Scientist: A tryptophan near the C-terminus of our target, a DUF3067 domain-containing protein, meets both chains of this antibody Fv.

The target sequence is: MTGEDLRQLLLNKWGRSYDVQLRRTQGKIFLQVMWKYLEQASFPLSEAEYKAHLDSIASYLNEFGGVGQVRTYITQTRDRPRLGKAVSIPLDLGERASEWLL

The starting design is: VH: EVQLVESGGGLVQPGGSLRLSCAASGFTFSEFKMNWVRQAPGKGLEWVGEIKNKKRSYTTHYAESVKGRFTISRDDSKNSLYLQMNSLKTEDTAVYYCARLRAAKLKFIIDDEKEDPWGQGTTVTVSS VL: DIVMTQTPLSLSVTPGQPASISCKSSQSLLASYGVLFLNWVLQKPGQSPQRLIYEASYLDSGVPDRFSGSGSGTDFTLKISRVEAEDVGVYYCMQLFSLPTFGQGTKLEIK

In silico complex, binder last:
Amino acid sequence: MTGEDLRQLLLNKWGRSYDVQLRRTQGKIFLQVMWKYLEQASFPLSEAEYKAHLDSIASYLNEFGGVGQVRTYITQTRDRPRLGKAVSIPLDLGERASEWLL
Amino acid sequence: EVQLVESGGGLVQPGGSLRLSCAASGFTFSEFKMNWVRQAPGKGLEWVGEIKNKKRSYTTHYAESVKGRFTISRDDSKNSLYLQMNSLKTEDTAVYYCARLRAAKLKFIIDDEKEDPWGQGTTVTVSS
Amino acid sequence: DIVMTQTPLSLSVTPGQPASISCKSSQSLLASYGVLFLNWVLQKPGQSPQRLIYEASYLDSGVPDRFSGSGSGTDFTLKISRVEAEDVGVYYCMQLFSLPTFGQGTKLEIK
Repeated sequence: MTGEDLRQLLLNKWGRSYDVQLRRTQGKIFLQVMWKYLEQASFPLSEAEYKAHLDSIASYLNEFGGVGQVRTYITQTRDRPRLGKAVSIPLDLGERASEWLL
Repeated sequence: EVQLVESGGGLVQPGGSLRLSCAASGFTFSEFKMNWVRQAPGKGLEWVGEIKNKKRSYTTHYAESVKGRFTISRDDSKNSLYLQMNSLKTEDTAVYYCARLRAAKLKFIIDDEKEDPWGQGTTVTVSS
Repeated sequence: DIVMTQTPLSLSVTPGQPASISCKSSQSLLASYGVLFLNWVLQKPGQSPQRLIYEASYLDSGVPDRFSGSGSGTDFTLKISRVEAEDVGVYYCMQLFSLPTFGQGTKLEIK
């Protein structure tokens, strides 16, 4: 998965280039699809910065084995990002990544 | 407030046994790998071993210096970590810390669990 | 086991002057996704160890910006731009790429 593949997954599902972040809370790791998006005039990143950010996220998903989980969750969810309510995708990381992050 | 508190240290003869405890609070103990680290008097830090969470089958690893003599266990229902020390040697004399050690934090990860806590330590003295 | 070698083992510094501590690992600590598994830990006199720097270069919460970390796969450096009295203690590098190991420690003292 590349950052562009991740962006296309978001666009195909919801029609927006949503911001994404990795979050660790209570010993668990989530990929959060946030309610802010690139096409907003107020979005704080340039397109180049957003693409670089997504490339970084995709690289970690490839290394940690989270790609399939993210695709499946986004495909199946009925939720969408809304102001103050992210779509939070729980990640079950591989042994190496769990050891390093947990 | 995140806290780790060790107990069970004391004076023991060579060849003896001792069990250390570590009480955890302020975080979801059951989700984290836990570690023991020791420091001999006037010496540096030495990693002793680790125990993984339930999802990783509570797998343990040990430093070569203690393998076969020390056993790490945990009770997630009591938020407690344990170190069983058998066949103790004078070289095992140290302050023993329990700690949550993380290999990476990743800068762009928003981390609600910001600390890697160490306890205050409990002293084990092995001498005749 | 990955061997961590610190130099110097002892450092005496006049207040306000810089300090530099070197740490060398027997194997690369660089993961394929660009993360360096090298932490710096400070043990102040009479206290428990505390993490100072993670991933070679990122300051932990509450650490003054006069501290910095840098390095590549096997060679790492901790710098203090202006040493203060509160900086005294023993500094350890610690690798977490495999089963954890520590450097020997560097004792920092004020002249």

Colleague: That is target Trp100, numbering each chain sequentially. The site also includes a helix carrying Tyr60 and a strand running from Gln21 to Thr25. Every structure and outcome here is computed by a model, and no binding has been measured. Binder residues are marked VH or VL, and each step is compared with the parent, the best design so far.

Scientist: Take VL Y33L first. The tyrosine rests against target Glu63, Phe64 and Trp100.

Colleague: Predicted affinity rises sharply, and this becomes the parent. Leucine lies against target Ser59, Tyr60 and Glu63, so a smaller, branched side chain may fit that helix better. VH Glu50 also loses a close approach to the like charge of target Glu99, which could contribute.

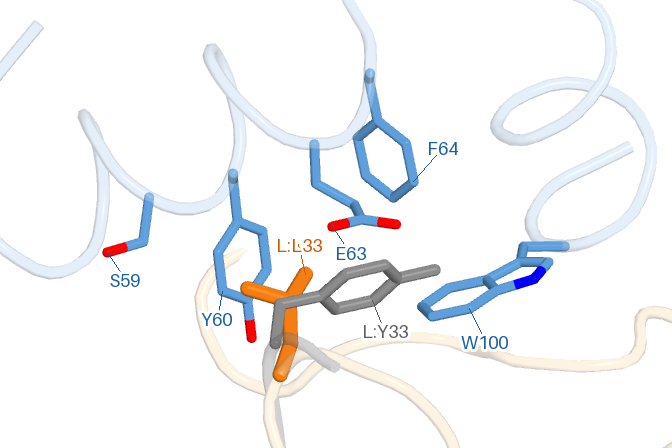
VL Y33L beside target Ser59, Tyr60, Glu63, Phe64 and Trp100, with the old side chain gray, the new one orange and target residues blue. Throughout, dashed lines are the polar contacts of just the one model drawn; a bond that most other predictions lack is treated as absent in the text.

Scientist: What about VH R102V? The arginine touches target Leu101, Leu102 and Arg24, another positive residue.

Colleague: It scores above the parent and is kept. Valine retains the contact with target Leu101, while VH Ile109 now reaches target Tyr60 and VL Leu33 reaches target Trp100. The likely benefit is removing charge repulsion while keeping a nonpolar contact.

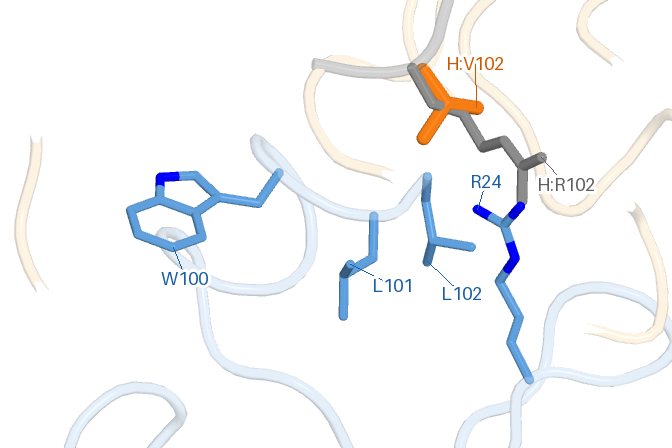
VH R102V with target Arg24, Trp100, Leu101 and Leu102.

Scientist: VH Phe108, in CDR-H3, now lies against target Ser56 and Tyr60. How does F108W fare?

Colleague: The change is predicted to be advantageous and carries forward. Tryptophan keeps both contacts and adds target His53, and its backbone forms a hydrogen bond to Tyr60. The larger ring probably covers more of the helix face.

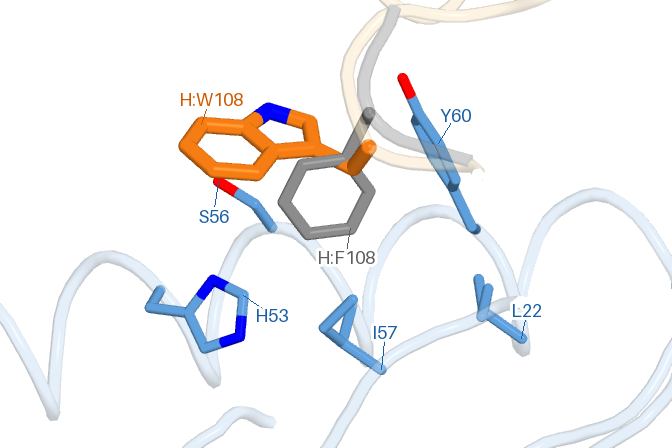
VH F108W with target His53, Ser56, Ile57 and Tyr60.

Scientist: And VH D111Y, where the aspartate has a salt bridge to target Arg24?

Colleague: Predicted affinity rises, making this the new parent. Tyrosine gives up the salt bridge and leans on the same arginine. Aromatic rings pair well with arginine, and this contact may be worth more than a charge pair that must compete with water.

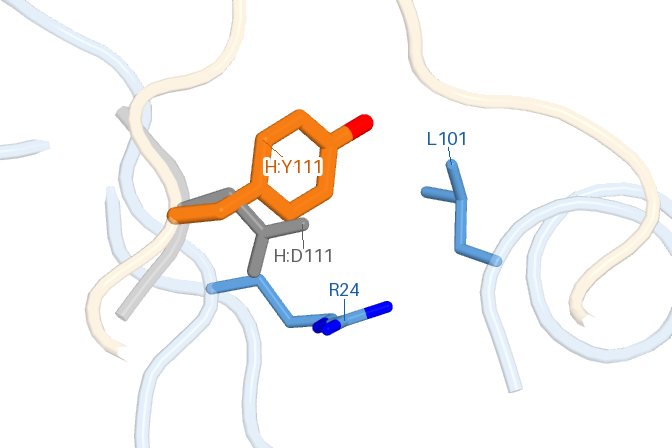
VH D111Y with target Arg24 and Leu101.

Scientist: In CDR-L1, VL Phe37 touches target Trp100. What does F37L do?

Colleague: It scores below the parent, so phenylalanine stays. Leucine still reaches the tryptophan, but presumably offers it a less suitable surface than an aromatic ring does.

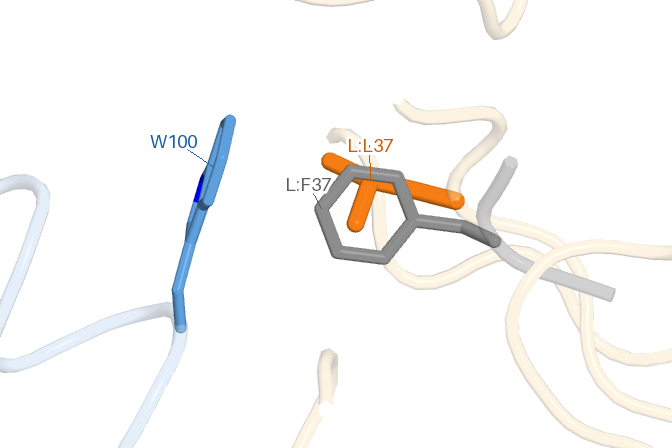
VL F37L with target Trp100.

Scientist: In CDR-H2, VH Arg56 contacts target Ser98 and forms a salt bridge with Glu99. What happens with R56Y?

Colleague: Predicted affinity falls, and the change is dropped. Tyrosine lies along target Gly94, Glu95 and Ser98 and hydrogen-bonds to the Gly94 backbone. Those contacts apparently do not repay the loss of a positive charge beside this acidic patch.

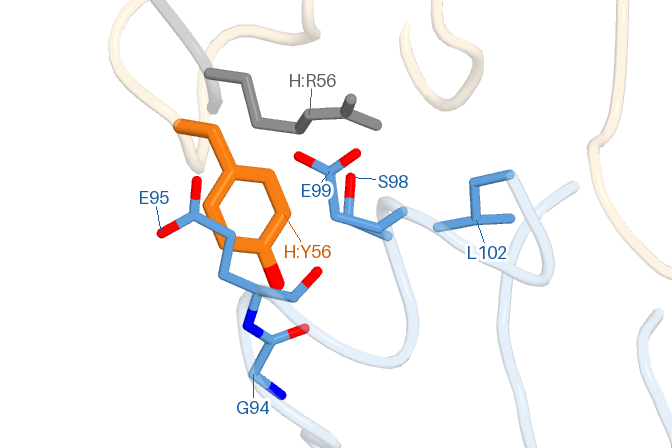
VH R56Y with target Gly94, Glu95, Ser98 and Glu99.

Scientist: VH Phe32, in CDR-H1, sits against target Arg24, Gly27 and Leu102. How about F32W?

Colleague: It is predicted to be tolerated, scoring about level with the parent, which stays in place. Tryptophan touches the same residues, and contacts elsewhere are both gained and lost. The extra ring area seems to bring no net benefit.

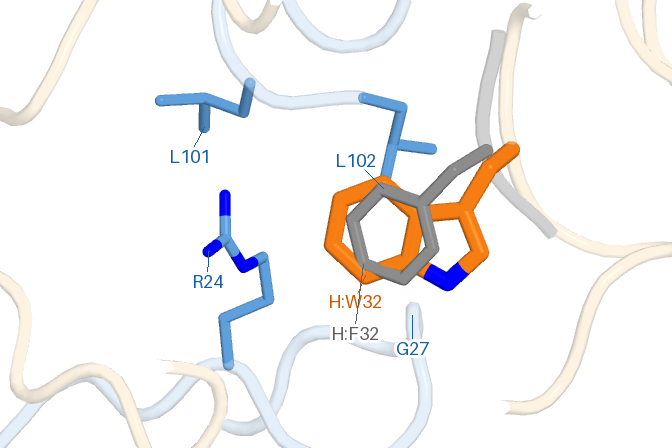
VH F32W with target Arg24, Gly27, Leu101 and Leu102.

Scientist: The next step is VL V35P. The valine is in contact with target Trp100.

Colleague: That scores far below the parent and is set aside. Proline still touches the tryptophan, so the contacts do not explain the drop. One possibility is that its constrained backbone suits CDR-L1 poorly.

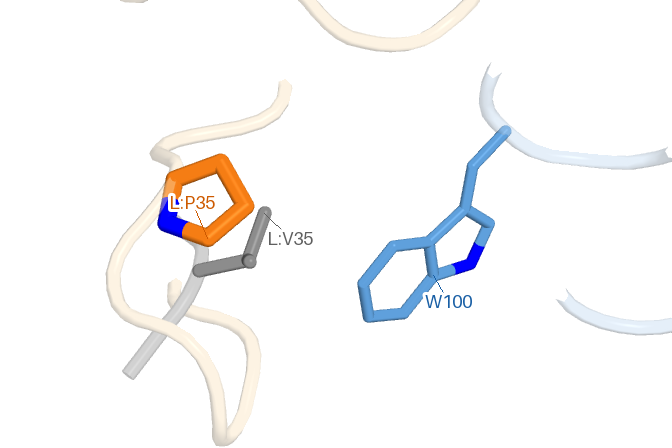
VL V35P with target Trp100.

Scientist: VH Asp112 has a salt bridge to target Arg23, a hydrogen bond to Thr25 and a backbone pairing with Arg24. What comes of D112Y?

Colleague: Predicted affinity falls steeply, so aspartate remains. Tyrosine keeps the backbone pairing and touches target Thr25, but the salt bridge and the hydrogen bond to Thr25 disappear. Unlike the aspartate replaced at VH 111, this one makes a network of polar interactions that a ring probably cannot match.

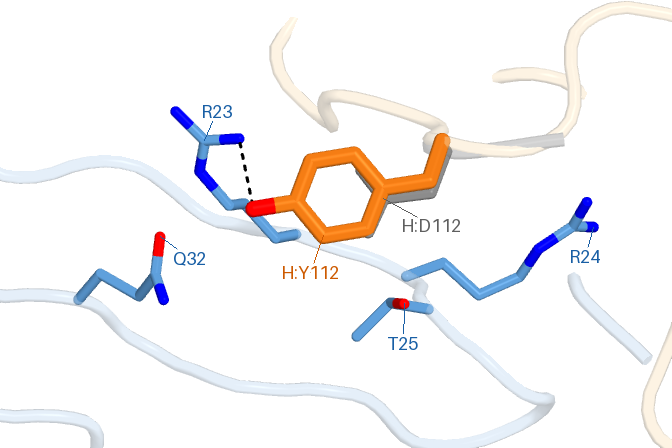
VH D112Y with target Arg23, Arg24 and Thr25.

Scientist: VH Ile109 nestles among target Leu22, Arg23, Tyr60 and Leu101. What about I109R?

Colleague: It is predicted to be very damaging and is not kept. The model cannot place the variant reliably, so its contacts are uncertain. A long, positive side chain is plausibly a poor match for a largely nonpolar spot next to a target arginine.

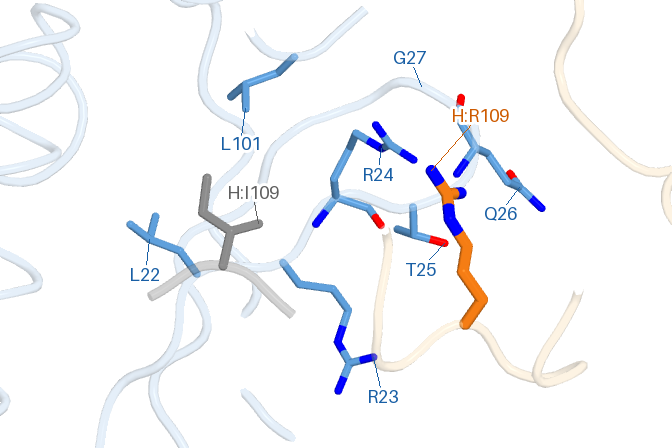
VH I109R, overlaid on the parent's pose, with target Leu22, Arg23, Arg24 and Leu101.

Scientist: Its neighbor VH Ile110 touches target Gln21 and Arg23, and pairs backbone to backbone with Leu22 and Arg24. How does I110D compare?

Colleague: It scores far below the parent, and isoleucine stays. The backbone pairing and the Arg23 contact survive, but the Gln21 contact goes, and VH Asp112 loses its salt bridge to target Arg23. The new acid may both cover less of the strand and disturb an existing charge pair.

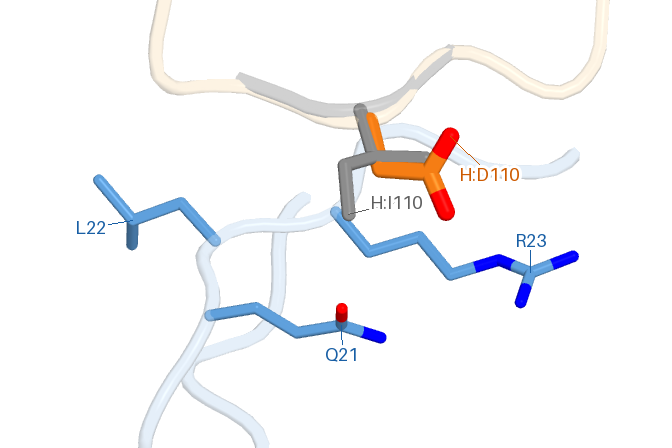
VH I110D with target Gln21, Leu22 and Arg23.

Scientist: And VH E115D? The glutamate has no consistent contact with the target.

Colleague: Predicted affinity is essentially unchanged, and the parent is retained. Aspartate finds no lasting partner either, which is probably why shortening the side chain matters so little.

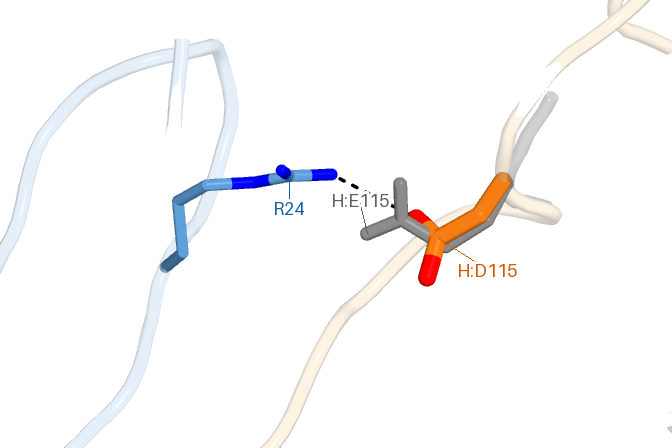
VH E115D with target Arg24.

Scientist: VH Lys52 forms a salt bridge with target Glu99. What is the effect of K52N?

Colleague: The change is predicted to be damaging, so lysine is kept. Asparagine makes no persistent contact with the target. VH Lys33 gains a backbone hydrogen bond to target Leu102, but that seems too little to replace the charge pair, echoing the result at VH 56.

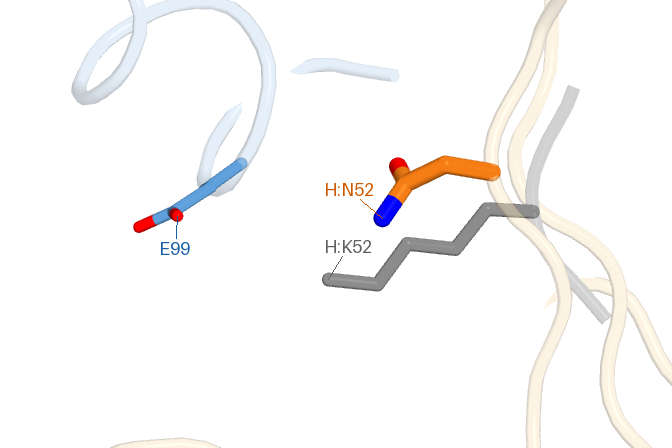
VH K52N with target Glu99.

Scientist: VH Leu106 sits among target Tyr60, Phe64, Trp100 and Leu101. Where does L106G land?

Colleague: It scores far below the parent and is discarded. Glycine only grazes target Tyr60 and Leu101, and the backbone of VH Trp108 loses its hydrogen bond to that tyrosine. Removing the side chain likely leaves a hydrophobic hollow unfilled and may loosen the loop.

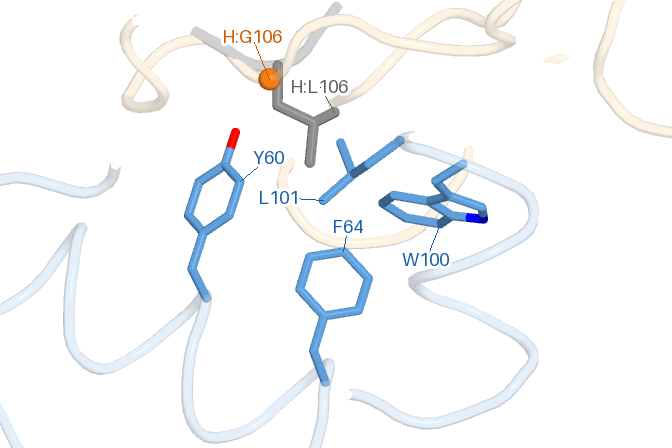
VH L106G with target Tyr60, Phe64, Trp100 and Leu101.

Scientist: Back at VH Phe32, against target Arg24, Gly27 and Leu102, what does F32Y give?

Colleague: Predicted affinity falls, so phenylalanine stays. Tyrosine keeps those contacts and adds a hydrogen bond to the Gly27 backbone. VL Ser32 loses its hydrogen bond to target Arg96, but that also happens with the tolerated F32W, so the contacts offer no clear explanation. Since tryptophan fits, the cost may lie in accommodating the hydroxyl rather than in bulk.

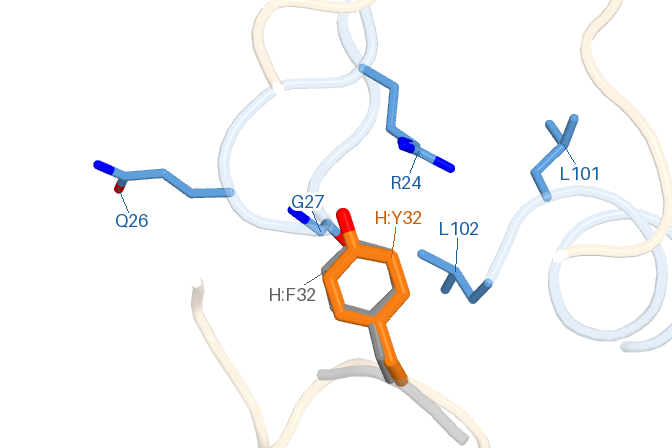
VH F32Y with target Arg24, Gln26, Gly27 and Leu102.

Scientist: VL Ala31 touches target Trp100. How about A31W?

Colleague: It is predicted to be strongly damaging, and alanine remains. The new ring contacts target Arg96 as well as Trp100. However, VH Leu106 loses target Trp100, VL Leu33 loses target Phe64, and VL Ser32 loses its hydrogen bond to target Arg96. The added bulk appears to displace neighbors that already fit.

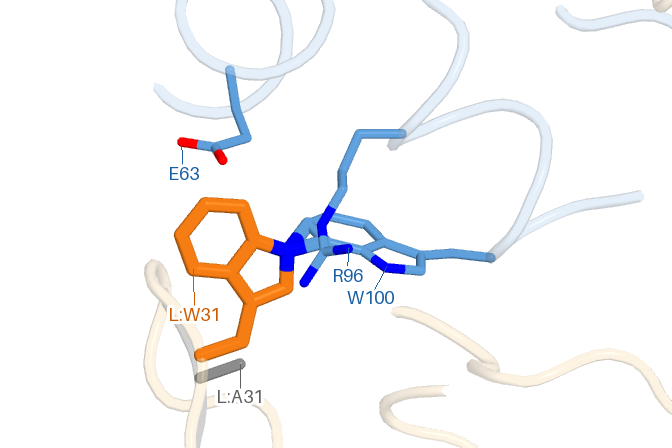
VL A31W with target Glu63, Arg96 and Trp100.

Scientist: Which design comes out best overall?

Colleague: The one combining VL Y33L with VH R102V, F108W and D111Y. It scores far above the start, and its interface is predicted with confidence.

Its sequence is: VH: EVQLVESGGGLVQPGGSLRLSCAASGFTFSEFKMNWVRQAPGKGLEWVGEIKNKKRSYTTHYAESVKGRFTISRDDSKNSLYLQMNSLKTEDTAVYYCARLVAAKLKWIIYDEKEDPWGQGTTVTVSS VL: DIVMTQTPLSLSVTPGQPASISCKSSQSLLASLGVLFLNWVLQKPGQSPQRLIYEASYLDSGVPDRFSGSGSGTDFTLKISRVEAEDVGVYYCMQLFSLPTFGQGTKLEIK

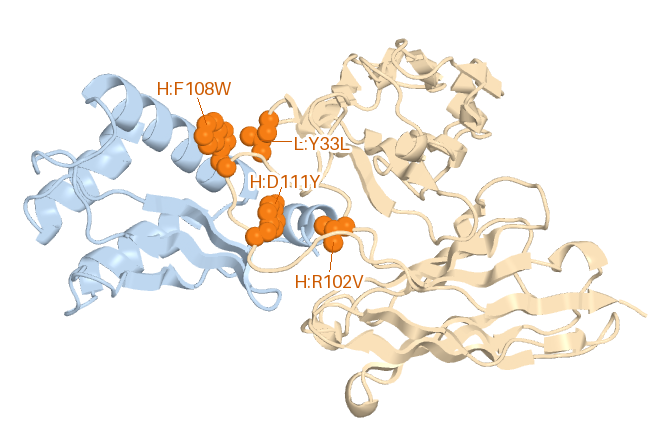
The whole final complex, with the target pale blue, the binder pale orange and the side chains that differ from the start as orange spheres.

Scientist: So what does this target want from a binder?

Colleague: The predictions favor a CDR-H3 that covers the nonpolar surface around target Tyr60 and Leu101, with leucine at VH 106, isoleucine at VH 109 and a large aromatic at VH 108. The same loop pairs its backbone with the target strand. There the favored side chains are isoleucine at VH 110, tyrosine at VH 111 against target Arg24, and aspartate at VH 112 for target Arg23 and Thr25. Nearby, VH 102 does better small and nonpolar, and VH 32 takes phenylalanine or tryptophan.

Around target Trp100, they favor a small residue at VL 31, valine at VL 35 and an aromatic ring at VL 37, with leucine at VL 33 on the adjacent helix. Target Glu99 is best met by positive side chains at VH 52 and 56.

They argue against arginine at VH 102 or 109, an acid at VH 110, glycine at VH 106, tyrosine at VH 32, proline at VL 35 and bulk at VL 31. They also disfavor giving up the salt bridges to target Arg23 and Glu99, even where new contacts appear in exchange.